Reshaping a minibinder against an IclR family regulator

The surface this binder covers runs from a pair of exposed strand segments out onto the helices around them, mixing leucines and valines with a few arginines. It belongs to an IclR family transcriptional regulator from Burkholderiaceae, and the sequence used may represent a single domain.

Target sequence: MFIARAEAVRIVSTGVKLGGRLPAYCSATGRVLLGDLPEQQTRAHLESVPMKRLNNRTVANVDGVLKAIRRAVADGYAISDKELEIGMSAMAVPVKNGAGQIVVALSVSVFSGRVSIETLRESFLPTLRETAGRLQRSL

The starting minibinder has 71 residues: MKKYRFIKNPEYNKVLSPEQRRYARKAARFLLKNPELFGDMPPFLSILPDLDYVPIVGYFEPGEDSDFDDD

This is the structural model for those sequences.
Amino acid sequence: MFIARAEAVRIVSTGVKLGGRLPAYCSATGRVLLGDLPEQQTRAHLESVPMKRLNNRTVANVDGVLKAIRRAVADGYAISDKELEIGMSAMAVPVKNGAGQIVVALSVSVFSGRVSIETLRESFLPTLRETAGRLQRSL
Amino acid sequence: MKKYRFIKNPEYNKVLSPEQRRYARKAARFLLKNPELFGDMPPFLSILPDLDYVPIVGYFEPGEDSDFDDD
């Protein structure tokens, strides 16, 4: 827990400091946020641009990405396991406004060698969901 | 109770619409007032400005005195 927290903070703070952006199709945050759009719009966009495989874990095909987005909508969260970078896993949840639109996503990133997907889902997700729920009710 | 400050993406005003910036500011201010909600793992804020990329709006680190620009 403690070591994973320190690594997660270091990785993401470096990315933001450098003006970091995440590819929407393979990031946990992107999948959550794309879930708020009509699926036909997302499919048309994904078919119009090349999706780069960043490594052998990256889901980089239209049907695979749409399946991941549908799962994120059904579950109310998304996990990206080593899809952006082999050493990193991330988890994201949506926050909705009063009209039911997703207005932000909250995410955490962890060093995948120290924090398993099961630990992300079982230990980190409940806190992230509670935080998102409290924020959502304040909007 | 830990105090956090919000570190804004240097590209904040370039990548977000005025409405998106309002939501990002509301979210960041709420989280700063309620640090117990995220325990040891402060979250990152993201908004989707286009279909290709998700900028990280900002993150939290221990400290005081967050700088929120006017929108």
């Amino acid at each position: 827990m403690f070591i994973a927290r320190a690594e997660a903070v270091r990785i993401v703070s470096t990315g933001v400091k450098l003006g970091g952006r995440l590819p929407a199709y393979c990031s946990a945050t992107g999948r959550v946020l794309l879930g708020d759009l009509p699926e036909q719009q997302t499919r048309a966009h994904l078919e119009s641009v090349p999706m780069k495989r960043l490594n052998n874990r990256t889901v980089a095909n239209v049907d695979g990405v749409l399946k991941a987005i549908r799962r994120a909508v059904a579950d109310g969260y998304a996990i990206s396991d080593k899809e952006l970078e082999i050493g990193m896993s991330a988890m994201a949840v949506p926050v909705k406004n009063g009209a039911g639109q997703i207005v932000v996503a909250l995410s955490v990133s962890v060093f995948s060698g120290r924090v398993s997907i099961e630990t992300l889902r079982e230990s980190f997700l409940p806190t992230l969901r509670e935080t998102a729920g409290r924020l959502q009710r304040s909007l | 109770m830990k105090k956090y400050r919000f570190i804004k993406n240097p590209e904040y005003n370039k990548v977000l619409s005025p409405e998106q910036r309002r939501y990002a500011r509301k979210a960041a201010r709420f989280l700063l007032k309620n640090p117990e909600l995220f325990g040891d793992m402060p979250p990152f804020l993201s908004i989707l400005p286009d279909l290709d990329y998700v900028p990280i709006v900002g993150y939290f680190e221990p400290g005081e005195d967050s700088d929120f620009d006017d929108d």

Every structure and outcome here is computed, and none comes from a binding measurement. Each round makes one or more substitutions in the working design, the best binder so far, and only a predicted gain is carried forward.

Round 1 changes leucine 45 to tyrosine, which is predicted to be deleterious. On the binder's second strand, the leucine rests against target Leu106, while tyrosine also reaches Val104. Elsewhere, binder Tyr23 loses its hydrogen bond to target Asn97. The larger, more polar ring may fit this nonpolar patch poorly, and Leu45 stays.

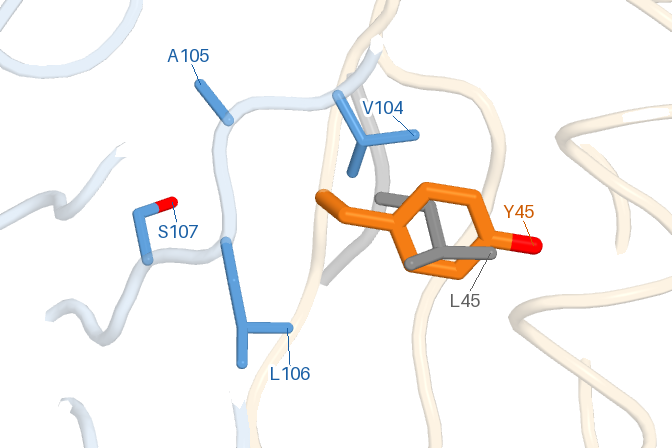
Leucine 45 to tyrosine beside target Val104 and Leu106, with the old side chain gray, the new one orange and target residues blue. The close-ups each come from a single predicted structure, whose polar contacts are dashed; only those that persist from model to model count as bonds in the text.

Round 2 pairs tyrosine 53 to tryptophan with isoleucine 56 to threonine, and the prediction is neutral. On the third strand, tryptophan keeps target Arg21 and Pro23 and adds Leu22, while threonine only grazes the Val16 that isoleucine lay against. The effects may cancel, and neither substitution is kept.

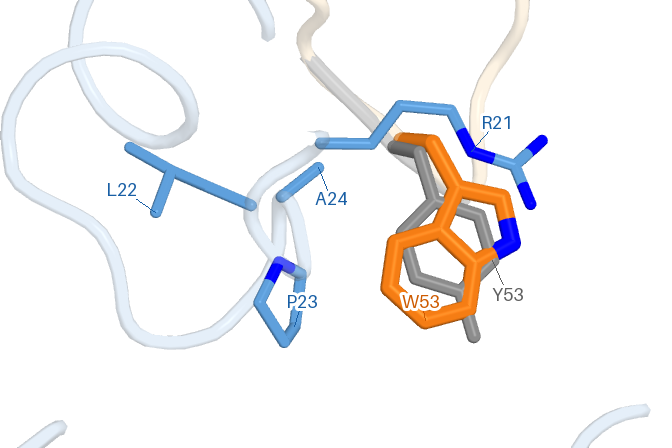
Tyrosine 53 to tryptophan near target Arg21, Leu22 and Pro23.

In round 3, tyrosine 59 to phenylalanine is predicted to be tolerated. Without its hydroxyl, this fourth-strand residue leaves target Ser13 and only brushes Val16, suggesting that those contacts contribute little.

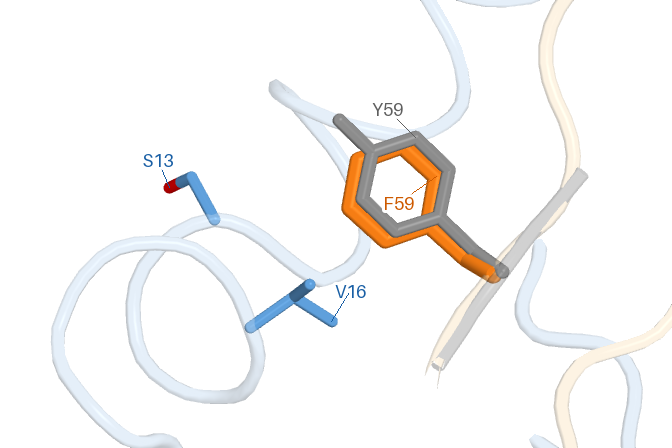
Tyrosine 59 to phenylalanine with target Ser13 and Val16.

Round 4 takes phenylalanine 30 to tyrosine, with no predicted change. From the binder's first helix, either ring lies against target Arg134, Leu135 and Ser138, so the site appears to have room for a hydroxyl without rewarding it.

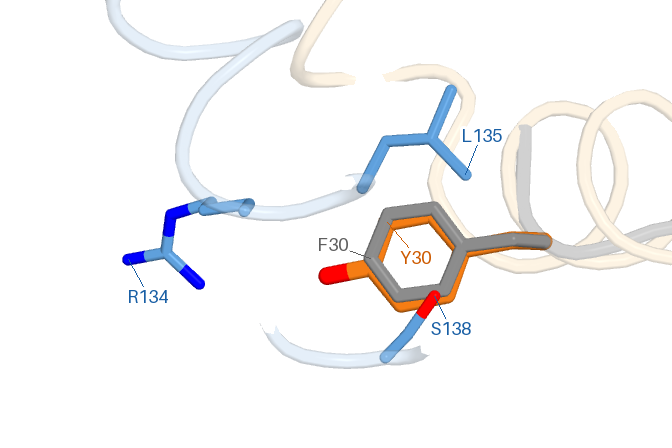
Phenylalanine 30 to tyrosine beside target Arg134, Leu135 and Ser138.

Round 5 combines phenylalanine 44 to threonine with leucine 45 to tyrosine, for a predicted loss. Threonine gives up target Val12 but keeps the backbone hydrogen bond to Ser107 and adds another bond to it. Tyrosine again meets target Val104 and Leu106. Since it was unfavorable alone, it could account for this result too.

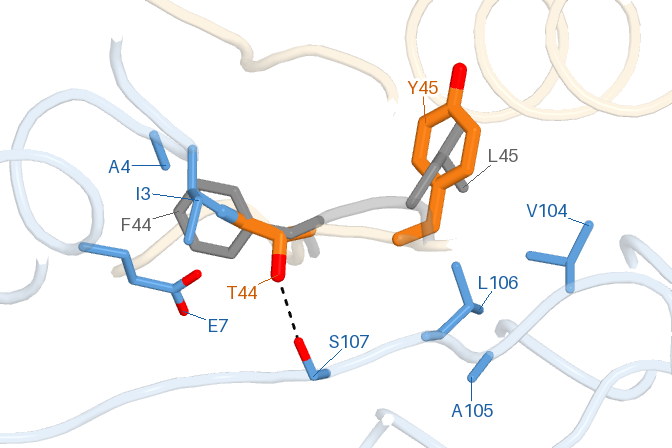
Phenylalanine 44 to threonine and leucine 45 to tyrosine along target Val104 to Ser107.

Leucine 48 to phenylalanine, in round 6, is predicted to be neutral. Both side chains reach from a binder loop to target Leu33 and Leu34, a hydrophobic patch that seems to accept either shape.

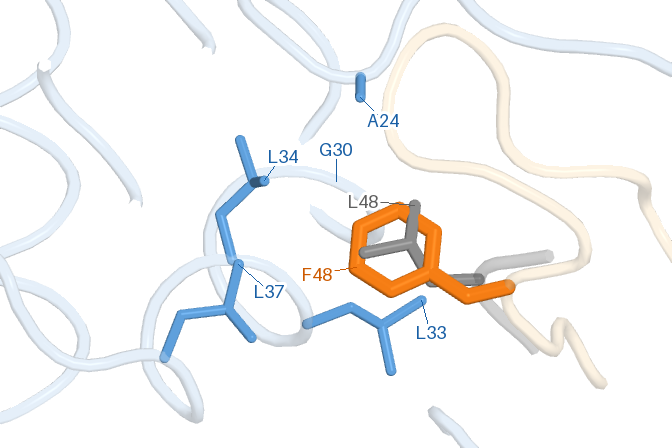
Leucine 48 to phenylalanine near target Leu33, Leu34 and Leu37.

Round 7 changes tyrosine 23 to leucine, methionine 41 to leucine and leucine 48 to lysine. The result is less likely to bind, by the model. In the first helix, Leu23 touches target Val103, Val104 and Leu139 but cannot keep the hydrogen bond to Asn97. Loop residue Leu41 trades target Arg5 for Ala4. Lys48 abandons target Leu33 and Leu34 for a salt bridge with Asp36 and a backbone bond with Val103. Losing that hydrophobic cover may be costly, but no single cause is isolated.

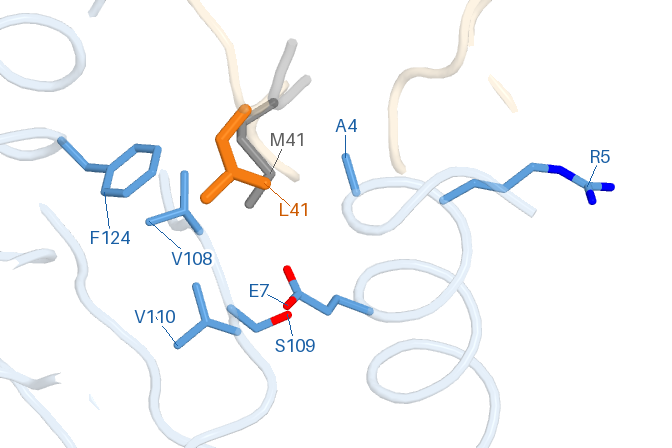
Methionine 41 to leucine among target Ala4, Arg5, Val108 and Phe124.

Round 8 tries methionine 41 to phenylalanine, which is predicted to be tolerated. The ring retains target Arg5 and Phe124 and exchanges Val108 for Ala4, Ala8 and Val110. The pocket apparently takes extra bulk without benefit, so the starting sequence remains the working design.

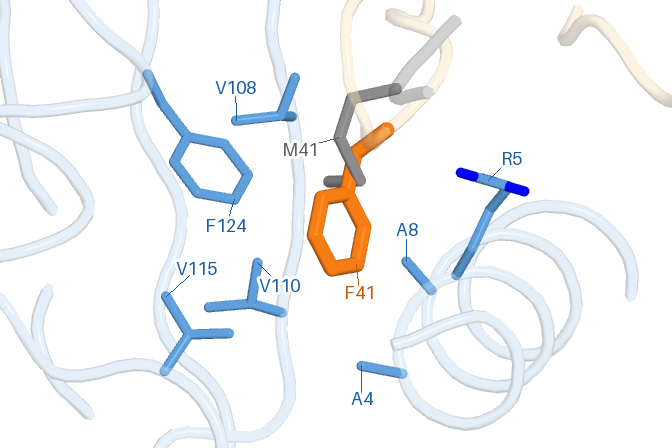
Methionine 41 to phenylalanine with target Arg5, Ala8, Val110 and Phe124.

Round 9 joins methionine 41 to leucine with isoleucine 47 to alanine and is predicted to be beneficial. Leu41 keeps target Phe124 while moving from Arg5 and Val108 to Ala4 and Val110. On the second strand, Ala47 loses isoleucine's contact with target Val104 and only skims Leu33 and Val103. Binder Pro42 and Pro43 now meet target Arg5 and Leu106, respectively, so the segment may settle more comfortably. Both substitutions enter the working design, though neither can take the credit alone.

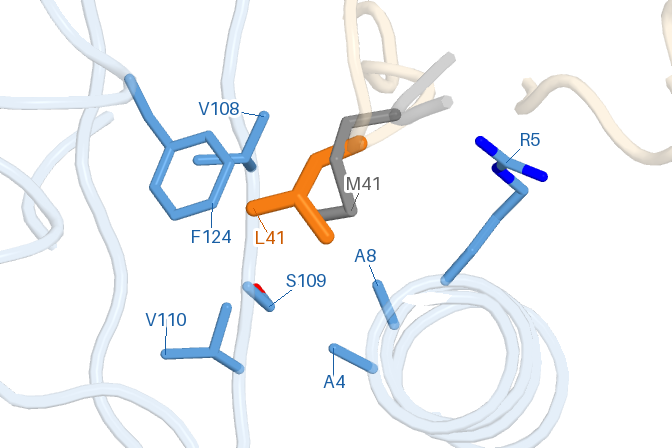
Methionine 41 to leucine beside target Ala4, Val110 and Phe124.

In round 10, leucine 41 to glycine brings a predicted loss. Contacts with target Ala4, Val110 and Phe124 vanish, and glycine finds no lasting partner. The likely costs are an empty hydrophobic pocket and a floppier loop. Leu41 stays.

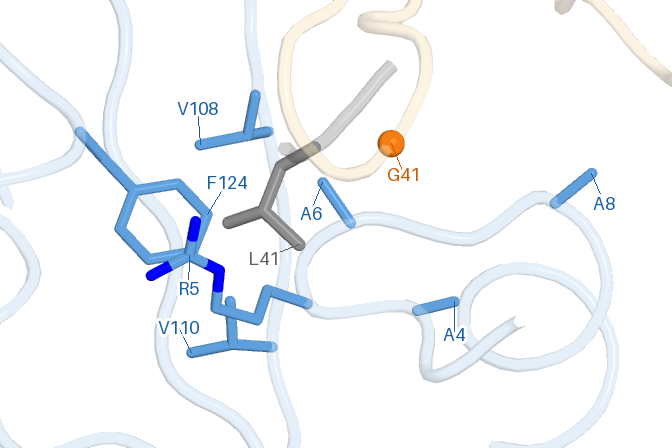
Leucine 41 to glycine near target Ala4, Val110 and Phe124.

Round 11 changes phenylalanine 44 to isoleucine and valine 54 to tryptophan, leaving the prediction about level. Ile44 sheds the ring's contacts, including target Val12 and Val108. On the third strand, Trp54 lies against target Leu22 and Ser27 instead of Ala24 and Leu33. Both positions keep their backbone hydrogen bonds, to target Ser107 and Leu22, which may explain the tolerance. Neither substitution is adopted.

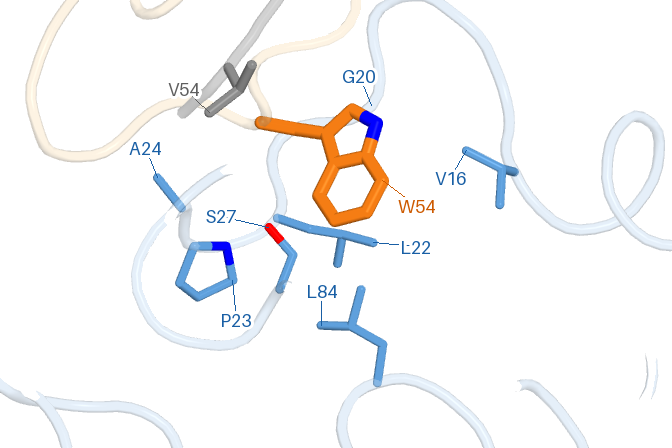
Valine 54 to tryptophan with target Leu22, Ala24 and Ser27.

Leucine 31 to histidine, in round 12, is predicted to be severely damaging. This first-helix leucine makes only glancing contact with target Leu106 and Thr131, whereas histidine presses against both, and binder Tyr59 leaves target Ser13 and Val16. The closer contact does not itself explain so large a drop, though burying a polar ring without a hydrogen-bond partner might.

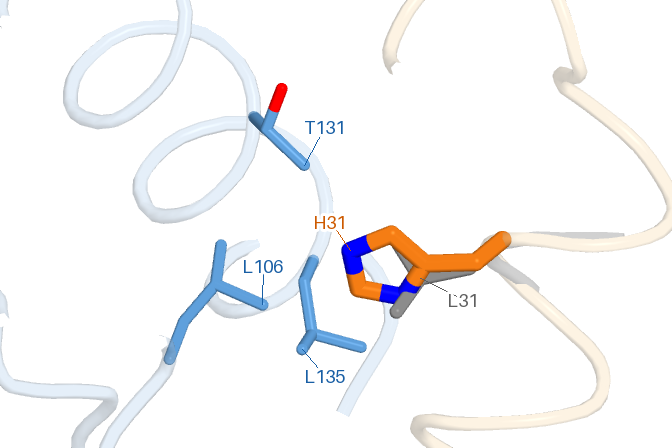
Leucine 31 to histidine beside target Leu106, Thr131 and Leu135.

Round 13 turns proline 55 to phenylalanine, making the design more likely to bind, by the model. Proline hardly reaches target Gly20 and Arg21 from the third strand. Phenylalanine lies against that arginine, which also gains a salt bridge from binder Glu11. Aromatic rings pair well with arginine, a plausible source of the gain, and Phe55 joins the working design.

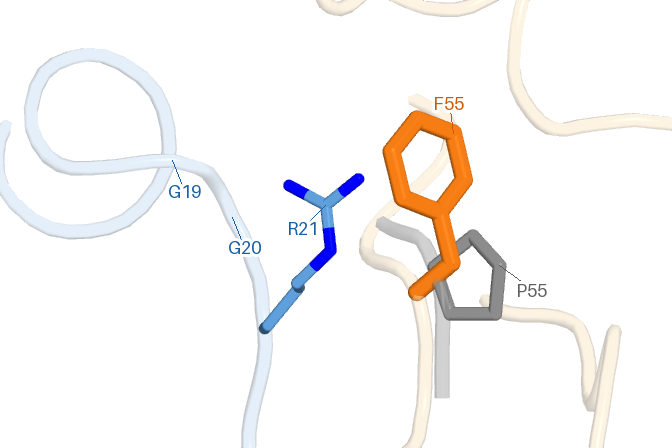
Proline 55 to phenylalanine near target Gly19, Gly20 and Arg21.

Round 14 couples proline 10 to arginine with leucine 51 to valine, and the predicted loss is large. Of these two loop residues, Pro10 only brushed target Val16, while Leu51 sat against target Leu37 and His45. The variant cannot be placed reliably on the target, so contacts cannot say which substitution is responsible.

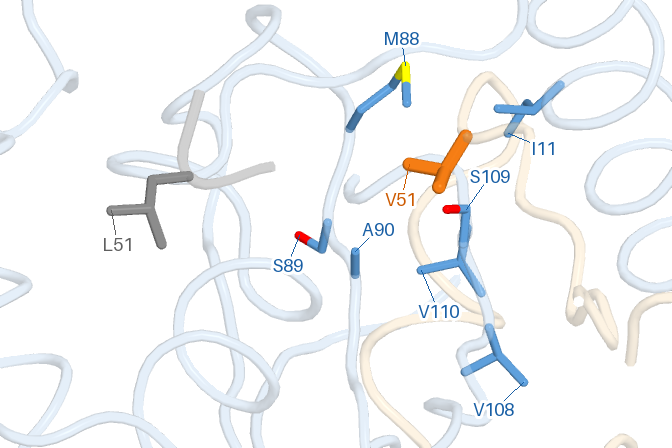
Leucine 51 to valine, with the variant laid onto the earlier design's pose and target Ile11, Met88 and Val108 drawn.

Round 15 changes phenylalanine 30 to histidine and valine 54 to tyrosine, a pair predicted to be strongly deleterious. His30 hydrogen-bonds to target Ser138 but loses Arg134 and Leu135. Tyr54 loses the backbone bond to target Leu22 and the contacts around it, ending up at Ser109 as the whole binder shifts. Tryptophan at 54 was tolerated in round 11, so bulk alone seems an unlikely explanation, and the two effects cannot be separated.

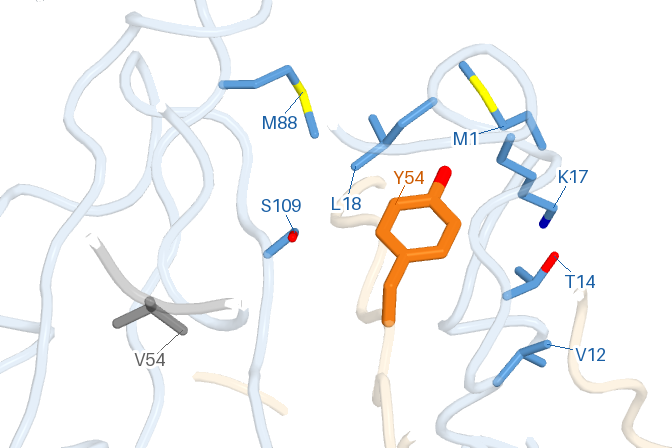
Valine 54 to tyrosine, with the old binder laid onto the new pose and target Val12, Met88 and Ser109 drawn.

Round 16 brings glutamate 36 to aspartate, phenylalanine 38 to tryptophan and phenylalanine 44 to glycine. Together they are predicted to be advantageous, and all are kept. In the loop, neither acid at 36 holds onto the target, and Trp38 adds only a light touch on target Thr131 to that on Thr127. Gly44 gives up side-chain contacts with target Val12, Ser107 and Val108 but preserves the backbone bond. Nearby, binder Leu41 gains target Arg5, binder Pro42 moves to target Val9, and binder Lys2 no longer sits near the like charge of that arginine. This resettling may help, but the contacts single out no cause.

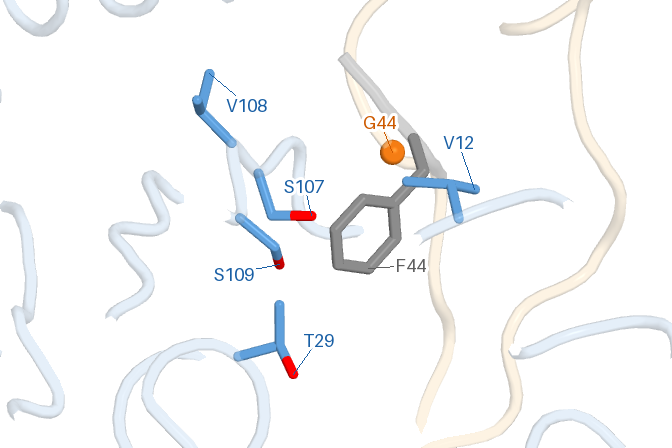
Phenylalanine 44 to glycine beside target Val12, Ser107 and Val108.

The best design overall carries Asp36, Trp38, Leu41, Gly44, Ala47 and Phe55. Its interface is modelled with confidence, and it is predicted to be far more likely to bind than the start.

Final sequence: MKKYRFIKNPEYNKVLSPEQRRYARKAARFLLKNPDLWGDLPPGLSALPDLDYVFIVGYFEPGEDSDFDDD

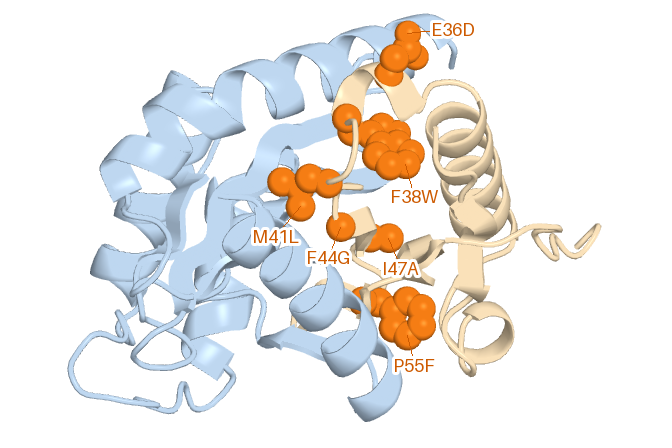
The whole final complex, with the target pale blue, the binder pale orange and side chains that differ from the start as orange spheres.

The predictions favor a binder that pairs its backbone with the target in two places: binder positions 44 and 46 with target Ser107 and Ala105, and binder 52, 54 and 56 with target Ala24, Leu22 and Gly20. Bulk along these strands is not always needed, since glycine at 44 and alanine at 47 both appear in favorable combinations.

Around that frame, they favor a hydrophobic side chain at binder position 41 against target Phe124, leucine or phenylalanine at 48 over target Leu33 and Leu34, and phenylalanine at 55, along with Glu11, at target Arg21. On the binder's helix, they support phenylalanine or tyrosine at 30 and leucine at 31. The clearest things to avoid are histidine at 31, glycine at 41 and tyrosine at 45. Binder Tyr23, Pro10 and Leu51 are prudent to keep, and His30, Lys48 and Tyr54 prudent to leave out, although that evidence comes only from combined substitutions.